# Side-chain changes in a minibinder against a phage protein

The target, a phage protein from unclassified Caudoviricetes (possibly a single domain of it), presents a helical site where lysines and arginines lie beside a glutamate, a methionine and a tryptophan. A binder therefore meets charged groups, which are costly to remove from water, right next to nonpolar surface. All structures and binding effects described here are computed predictions, not measurements.

Target sequence: MTEEFEIQDAACPPRKPIVLNAPASVDKACIAHEEAYKKVFGVVPTGYTYDVDSRMIYVGSDAGVSLKRLKELTRMLNWRA

Starting design, a 68-residue minibinder: SVSESQREMIYEYYSPGELAELHRDFVDMWIDMNGKSRSQLTDEDRRTIERLFMIMAWGNVEEDMADQ

Here is the predicted structure of the unmutated complex.
């Protein structure tokens, strides 16, 4: 149905990165964070951005966090869930 | 509770500022989960919080080592 409407080949289904212009490790961490956040709050954050120069990750309107810190926040969310 | 070697690794892994930030967030979470405010924390609560905090901090170290 809608899969035929997608212009991507079947061998590589589309995966939208949650954060643009970021290493795979950062994107993976943002995905994990979004999942944990949703378990606790029932909604997802407004978005994720990455500043390659500072290597900071911005979740919604919050102050930037390092990759290390994002993983910490994710674990704390999972402790709550 | 964490071992002395685990404690040493936590302190090497975290700067004092990072650890303070993590501790504040953990305490806020614990208080919220237990339906209390900071003014309601007993000495027993504080001991429990510190023990659990170190366990959580070790979990972060352990996860990072697994990600290497």
């Amino acid at each position: 149905m809608t899969e035929e409407f997608e212009i991507q080949d079947a061998a590589c289904p589309p995966r939208k990165p949650i954060v643009l212009n970021a290493p795979a490790s950062v994107d993976k961490a943002c995905i994990a964070h979004e999942e944990a956040y949703k378990k606790v709050f029932g909604v997802v954050p407004t978005g994720y951005t990455y500043d390659v120069d500072s290597r900071m990750i911005y979740v919604g309107s919050d102050a930037g966090v390092s990759l290390k810190r994002l993983k910490e926040l994710t674990r704390m969310l999972n402790w709550r869930a | 509770s964490v071992s002395e070697s685990q404690r040493e690794m936590i302190y090497e892994y975290y700067s004092p500022g990072e650890l303070a930030e993590l501790h504040r967030d953990f305490v806020d979470m614990w208080i919220d989960m237990n339906g209390k405010s900071r003014s309601q924390l007993t000495d027993e609560d504080r001991r429990t919080i510190e023990r659990l905090f170190m366990i959580m901090a070790w979990g972060n170290v352990e996860e990072d080592m697994a990600d290497q």

Each trial alters the incumbent, meaning the best design so far.

## Trial 1: I55E

With I55E, the binder is predicted to hold the target far less firmly. Binder Ile55, in helix 3, only grazes target Trp79, yet the glutamate variant has no reliably modelled binding mode. So slight a contact does not explain the loss, although a charge here may disturb nonpolar packing within the binder. Ile55 stays.

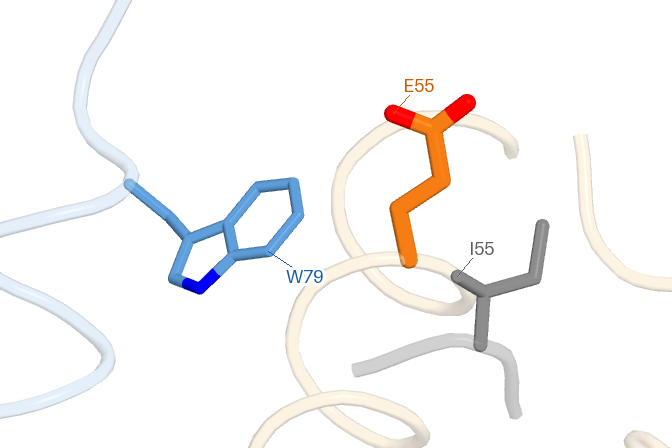
I55E beside target Trp79, with the old side chain in gray, the new one in orange and the target in blue. In every panel, a dashed line is a polar contact in that particular model; the text counts only contacts that most of the models share.

## Trial 2: M29F

Relative to the incumbent, M29F gives a much poorer predicted binder. Met29, in binder helix 2, rests against target Met76, Trp79 and Arg80, whereas the Phe29 variant cannot be placed with confidence. A flexible methionine can plausibly fit among these residues where a rigid ring cannot. The change is discarded.

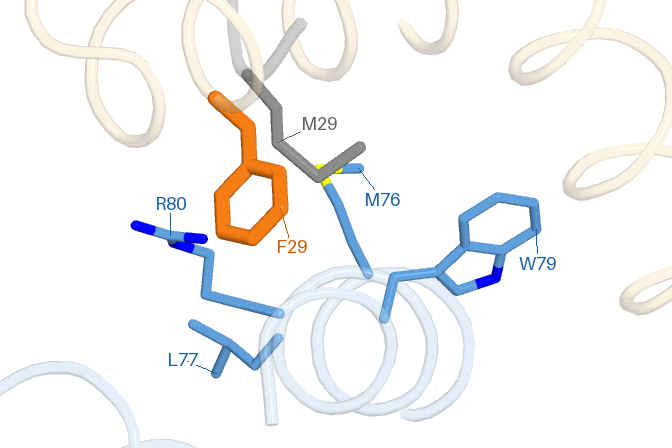
M29F with target Met76, Leu77, Trp79 and Arg80.

## Trial 3: F26Y

F26Y is a large predicted setback. Phe26, in binder helix 2, lies against target Trp79, and with tyrosine the arrangement of the complex becomes uncertain. The only addition is a hydroxyl, which may lack room or a hydrogen-bond partner. The starting design remains the incumbent.

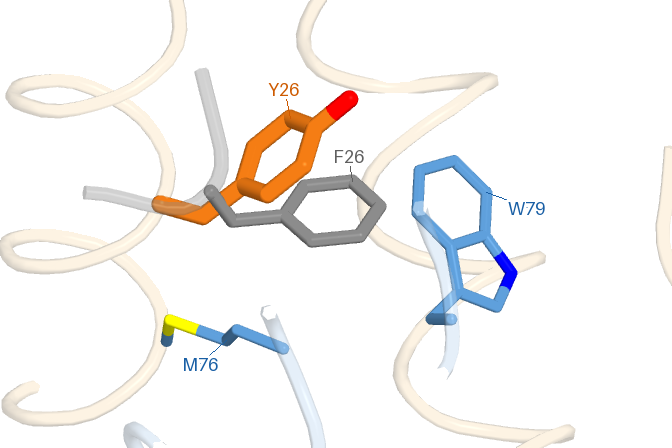
F26Y with target Met76 and Trp79.

## Trial 4: L22F

With L22F, the binder is expected to hold the target more firmly. Leu22, in binder helix 2, contacts target Glu72, and phenylalanine keeps that contact while also reaching target Met76. Elsewhere, binder Glu18 gains packing against target Lys68, and target Arg75 gains a contact with binder Met56 and a backbone hydrogen bond with binder Gly59. The larger ring probably fills spare space and helps the neighbouring residues settle. L22F is carried forward.

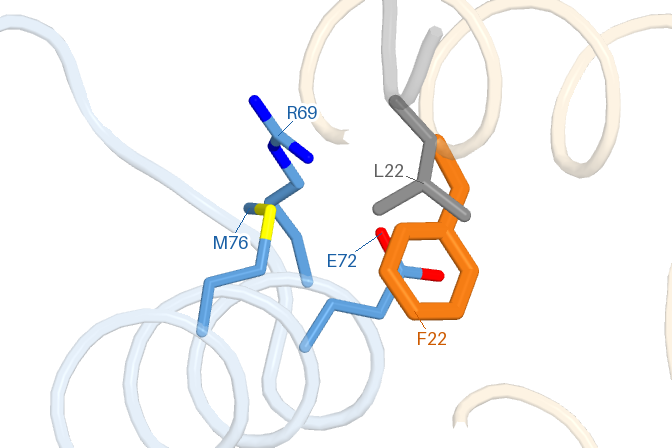
L22F with target Arg69, Glu72 and Met76.

## Trial 5: E21R

Compared with the incumbent, E21R yields a roughly equivalent predicted binder. Glu21, in binder helix 2, forms a salt bridge with target Arg69. Arginine still touches that residue but brings two positive charges together. Tolerance of this reversal suggests that the bridge contributes little, perhaps because water screens it. The change is not kept.

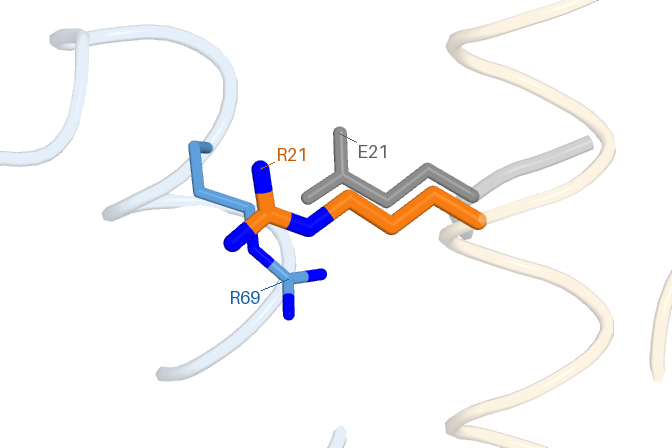
E21R beside target Arg69.

## Trial 6: L52N+M56I

L52N+M56I is a computed improvement. Both positions lie in binder helix 3 and keep their partners: residue 52 contacts target Trp79, and residue 56 contacts target Arg75, Met76 and Trp79. The contacts thus leave the gain unexplained. Isoleucine may lose less freedom on binding than methionine does, but neither change is tested alone, so neither can take the credit. Both enter the incumbent.

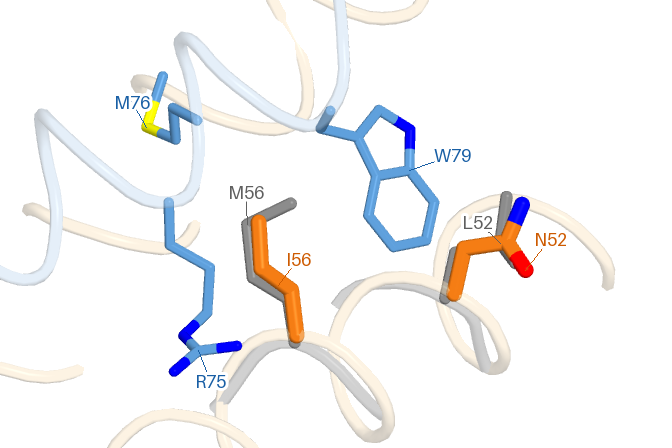
L52N+M56I with target Arg75, Met76 and Trp79.

## Trial 7: Y14L+F22Q

With Y14L+F22Q, the modelled hold on the target is far weaker. In the incumbent, Tyr14 of the binder's loop lies against target Lys68 and Glu72 and hydrogen-bonds to the latter, while binder Phe22 spans target Glu72 and Met76. The variant gives no dependable complex. Removing two rings around the same glutamate probably strips away important packing, although their shares cannot be separated. Both changes are dropped.

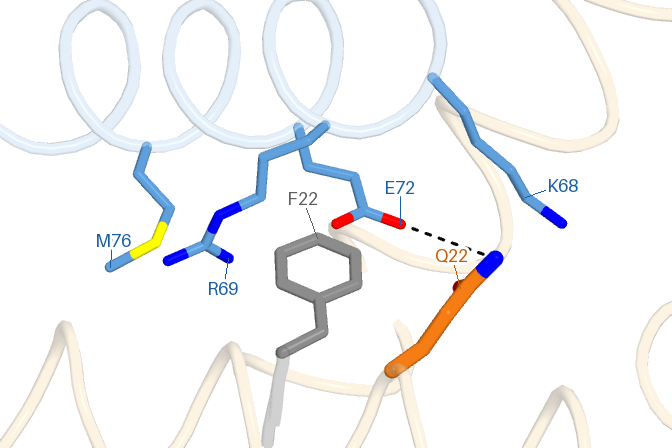
F22Q with target Lys68, Arg69, Glu72 and Met76.

## Trial 8: Y14K

Relative to the incumbent, Y14K makes a much poorer predicted binder. Lysine could in principle pair with target Glu72, but no trustworthy binding geometry emerges. It gives up the ring and hydroxyl of binder Tyr14 and would bring positive charge near target Lys68. Both trials that replace this tyrosine are consistent with a need for its combined packing and hydrogen bonding. Tyr14 stays.

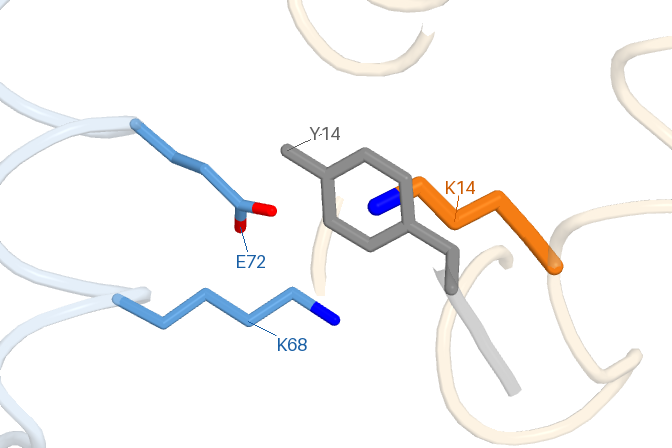
Y14K with target Lys68 and Glu72.

## Trial 9: N60V

N60V is a predicted improvement. Asn60, in binder helix 3, hydrogen-bonds to target Arg75, whereas valine sits against target Lys71 and Glu72. Binder Glu63 and Asp67 also gain packing with target Lys71 and Ser25, respectively. In exchange, binder Glu21 loses its packing and salt bridge with target Arg69, and binder Ile56 parts from target Met76. A nonpolar fit against the carbon stems of charged residues appears to outweigh these losses. N60V joins the incumbent.

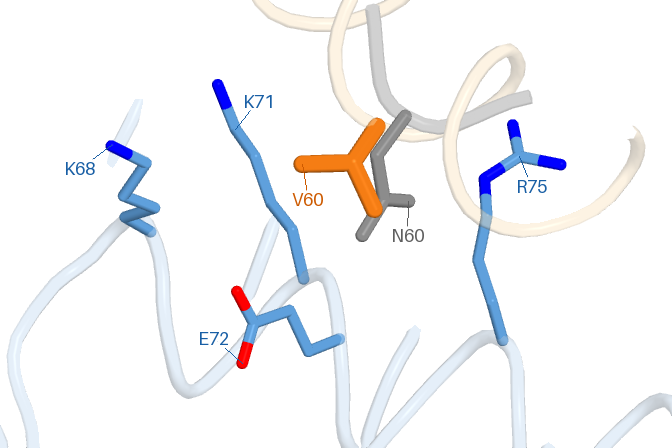
N60V with target Lys68, Lys71, Glu72 and Arg75.

## Trial 10: V60T

With V60T, the binder is predicted to grip the target less firmly. Threonine keeps the contact with target Glu72 but touches target Arg75 in place of Lys71. Binder Ile56 regains target Met76, while binder Asp67 loses target Ser25. Threonine is close to valine in shape, and polar asparagine also fares worse, so this position seems to prefer a nonpolar side chain. Val60 is retained.

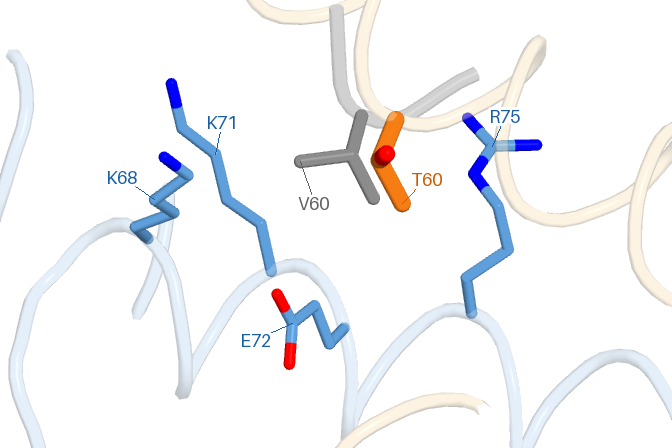
V60T with target Lys68, Lys71, Glu72 and Arg75.

## Trial 11: E21R+I31M

Against the incumbent, E21R+I31M gives about the same computed binding. Binder Glu21 now has no persistent partner on the target, and arginine merely places a like charge near target Arg69. Binder position 31, also in helix 2, makes no lasting target contact as either isoleucine or methionine. Both positions appear peripheral, and neither change is adopted.

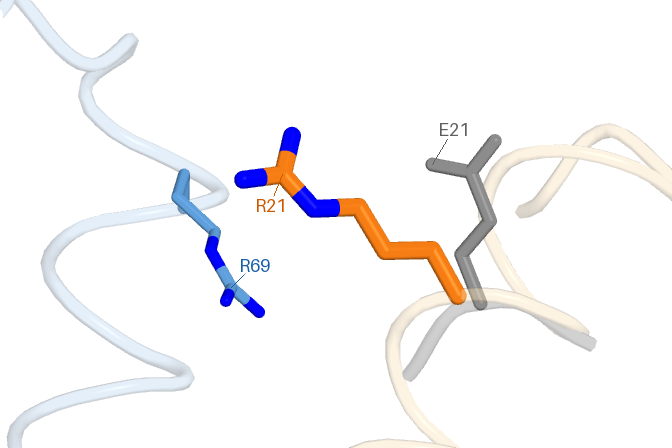
E21R near target Arg69.

## Trial 12: D64S

D64S is predicted to be an essentially neutral change. Asp64, in binder helix 3, forms a salt bridge with target Lys71, which serine only brushes. That lysine also pairs with binder Asp67 in the incumbent, which may make a second carboxylate dispensable. The incumbent keeps Asp64.

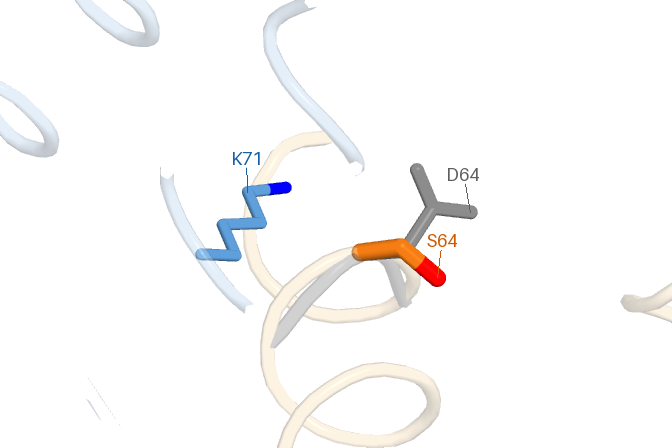
D64S beside target Lys71.

## Trial 13: D25E

With D25E, the binder is expected to hold the target about as firmly. Either acid at this position in binder helix 2 forms a salt bridge with target Arg69 and lies against target Met76. The extra methylene seems to be accommodated without adding anything useful. Asp25 remains.

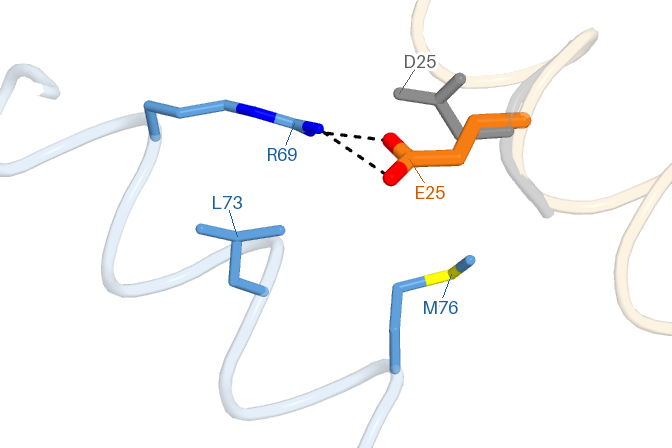
D25E with target Arg69, Leu73 and Met76.

## Trial 14: Y13D+E21R

Relative to the incumbent, Y13D+E21R produces a comparable predicted binder. At position 13 in binder helix 1, aspartate preserves the backbone hydrogen bond to target Lys68 and replaces the ring's packing with a salt bridge. Binder Val60 gains packing against that lysine, and binder Asp64 gains a salt bridge to it. However, binder Arg21 touches the like-charged target Arg69, and binder Glu18 approaches target Glu72. These effects may cancel, or each may be small. The pair is not carried forward.

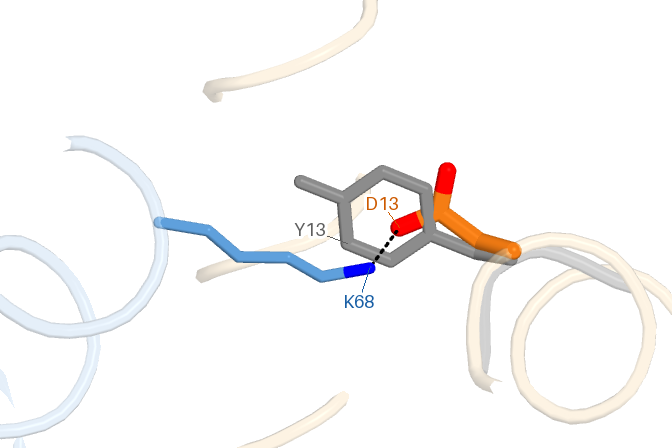
Y13D beside target Lys68.

## Trial 15: D67T

D67T is a computed setback. Asp67, near the end of binder helix 3, contacts target Ser25 and forms salt bridges with target Lys28 and Lys71. Threonine maintains none of these interactions. The carboxylate probably anchors this end of the helix between the lysines, which a neutral hydroxyl is poorly suited to do. Asp67 stays.

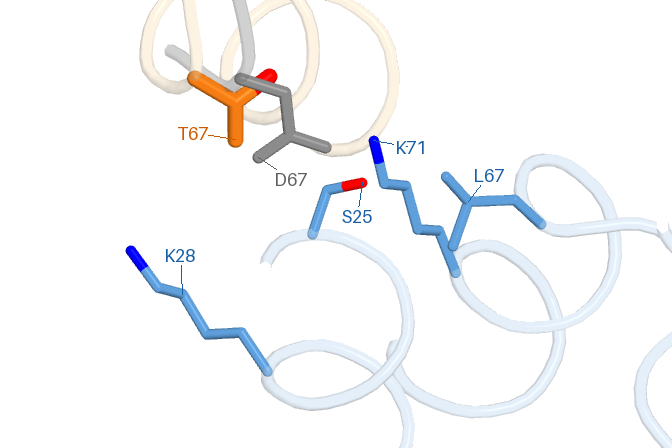
D67T with target Ser25, Lys28, Leu67 and Lys71.

## Trial 16: F26D

With F26D, the predicted hold on the target weakens. Aspartate touches target Met76 and makes both a salt bridge and a backbone hydrogen bond with target Arg80. Target Trp79, however, loses its contacts with binder residues 26 and 29, while gaining one with binder Ile55. The new polar interactions apparently fail to repay the lost packing. Together with F26Y, this suggests a preference for a wholly nonpolar ring, and Phe26 is retained.

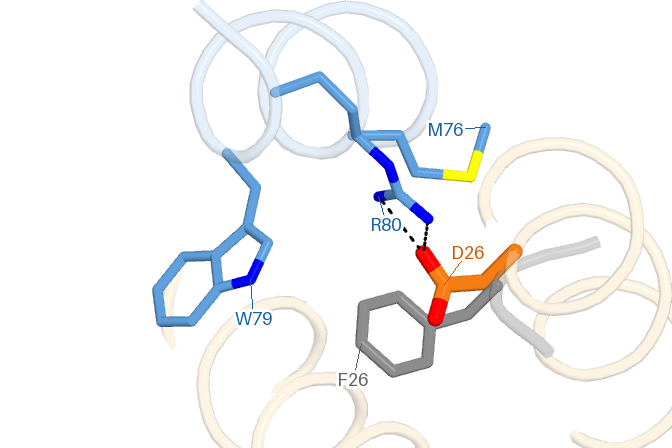
F26D with target Met76, Trp79 and Arg80.

## Final design: L22F+L52N+M56I+N60V

The best design overall is the incumbent established in trial 9. It is predicted to bind far better than the starting design, and its interface is modelled with confidence.

Final sequence: SVSESQREMIYEYYSPGELAEFHRDFVDMWIDMNGKSRSQLTDEDRRTIERNFMIIAWGVVEEDMADQ

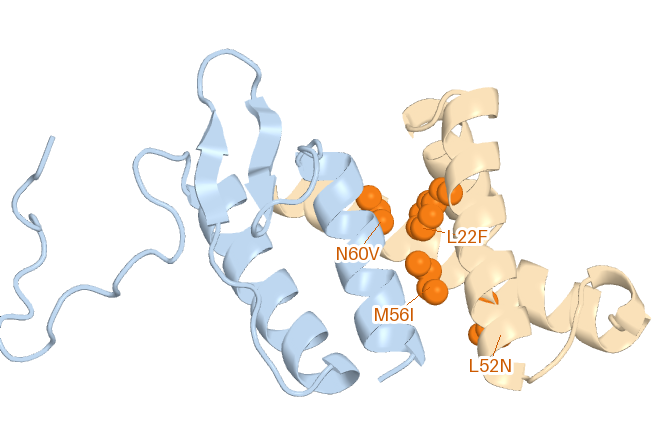
The whole final complex, with the target in pale blue, the binder in pale orange and side chains that differ from the start as orange spheres.

## What this target wants from a binder

The predictions favor close, largely nonpolar packing along the target helix that runs through Lys68 to Arg80. Around target Glu72, they favor binder Tyr14 for its ring and hydrogen bond, Phe22 for its reach to target Met76, and a small nonpolar side chain such as valine at position 60. Around target Trp79, they favor the plain ring of binder Phe26 and the flexible Met29. Binder Asn52 and Ile56 also contact this tryptophan and are supported only as a pair.

Charge appears useful at particular places. The predictions favor an acid at binder position 67, where it pairs with target Lys28 and Lys71, and accept either acid at binder position 25. They are largely indifferent to the salt bridges from binder positions 21 and 64.

The changes to avoid in the binder, according to the models, are glutamate at 55, phenylalanine at 29, tyrosine or aspartate at 26, a polar residue at 60, and removal of Tyr14 or Asp67. Although the site is rich in positive charge, a new salt bridge is not predicted to make up for lost packing around the target's tryptophan.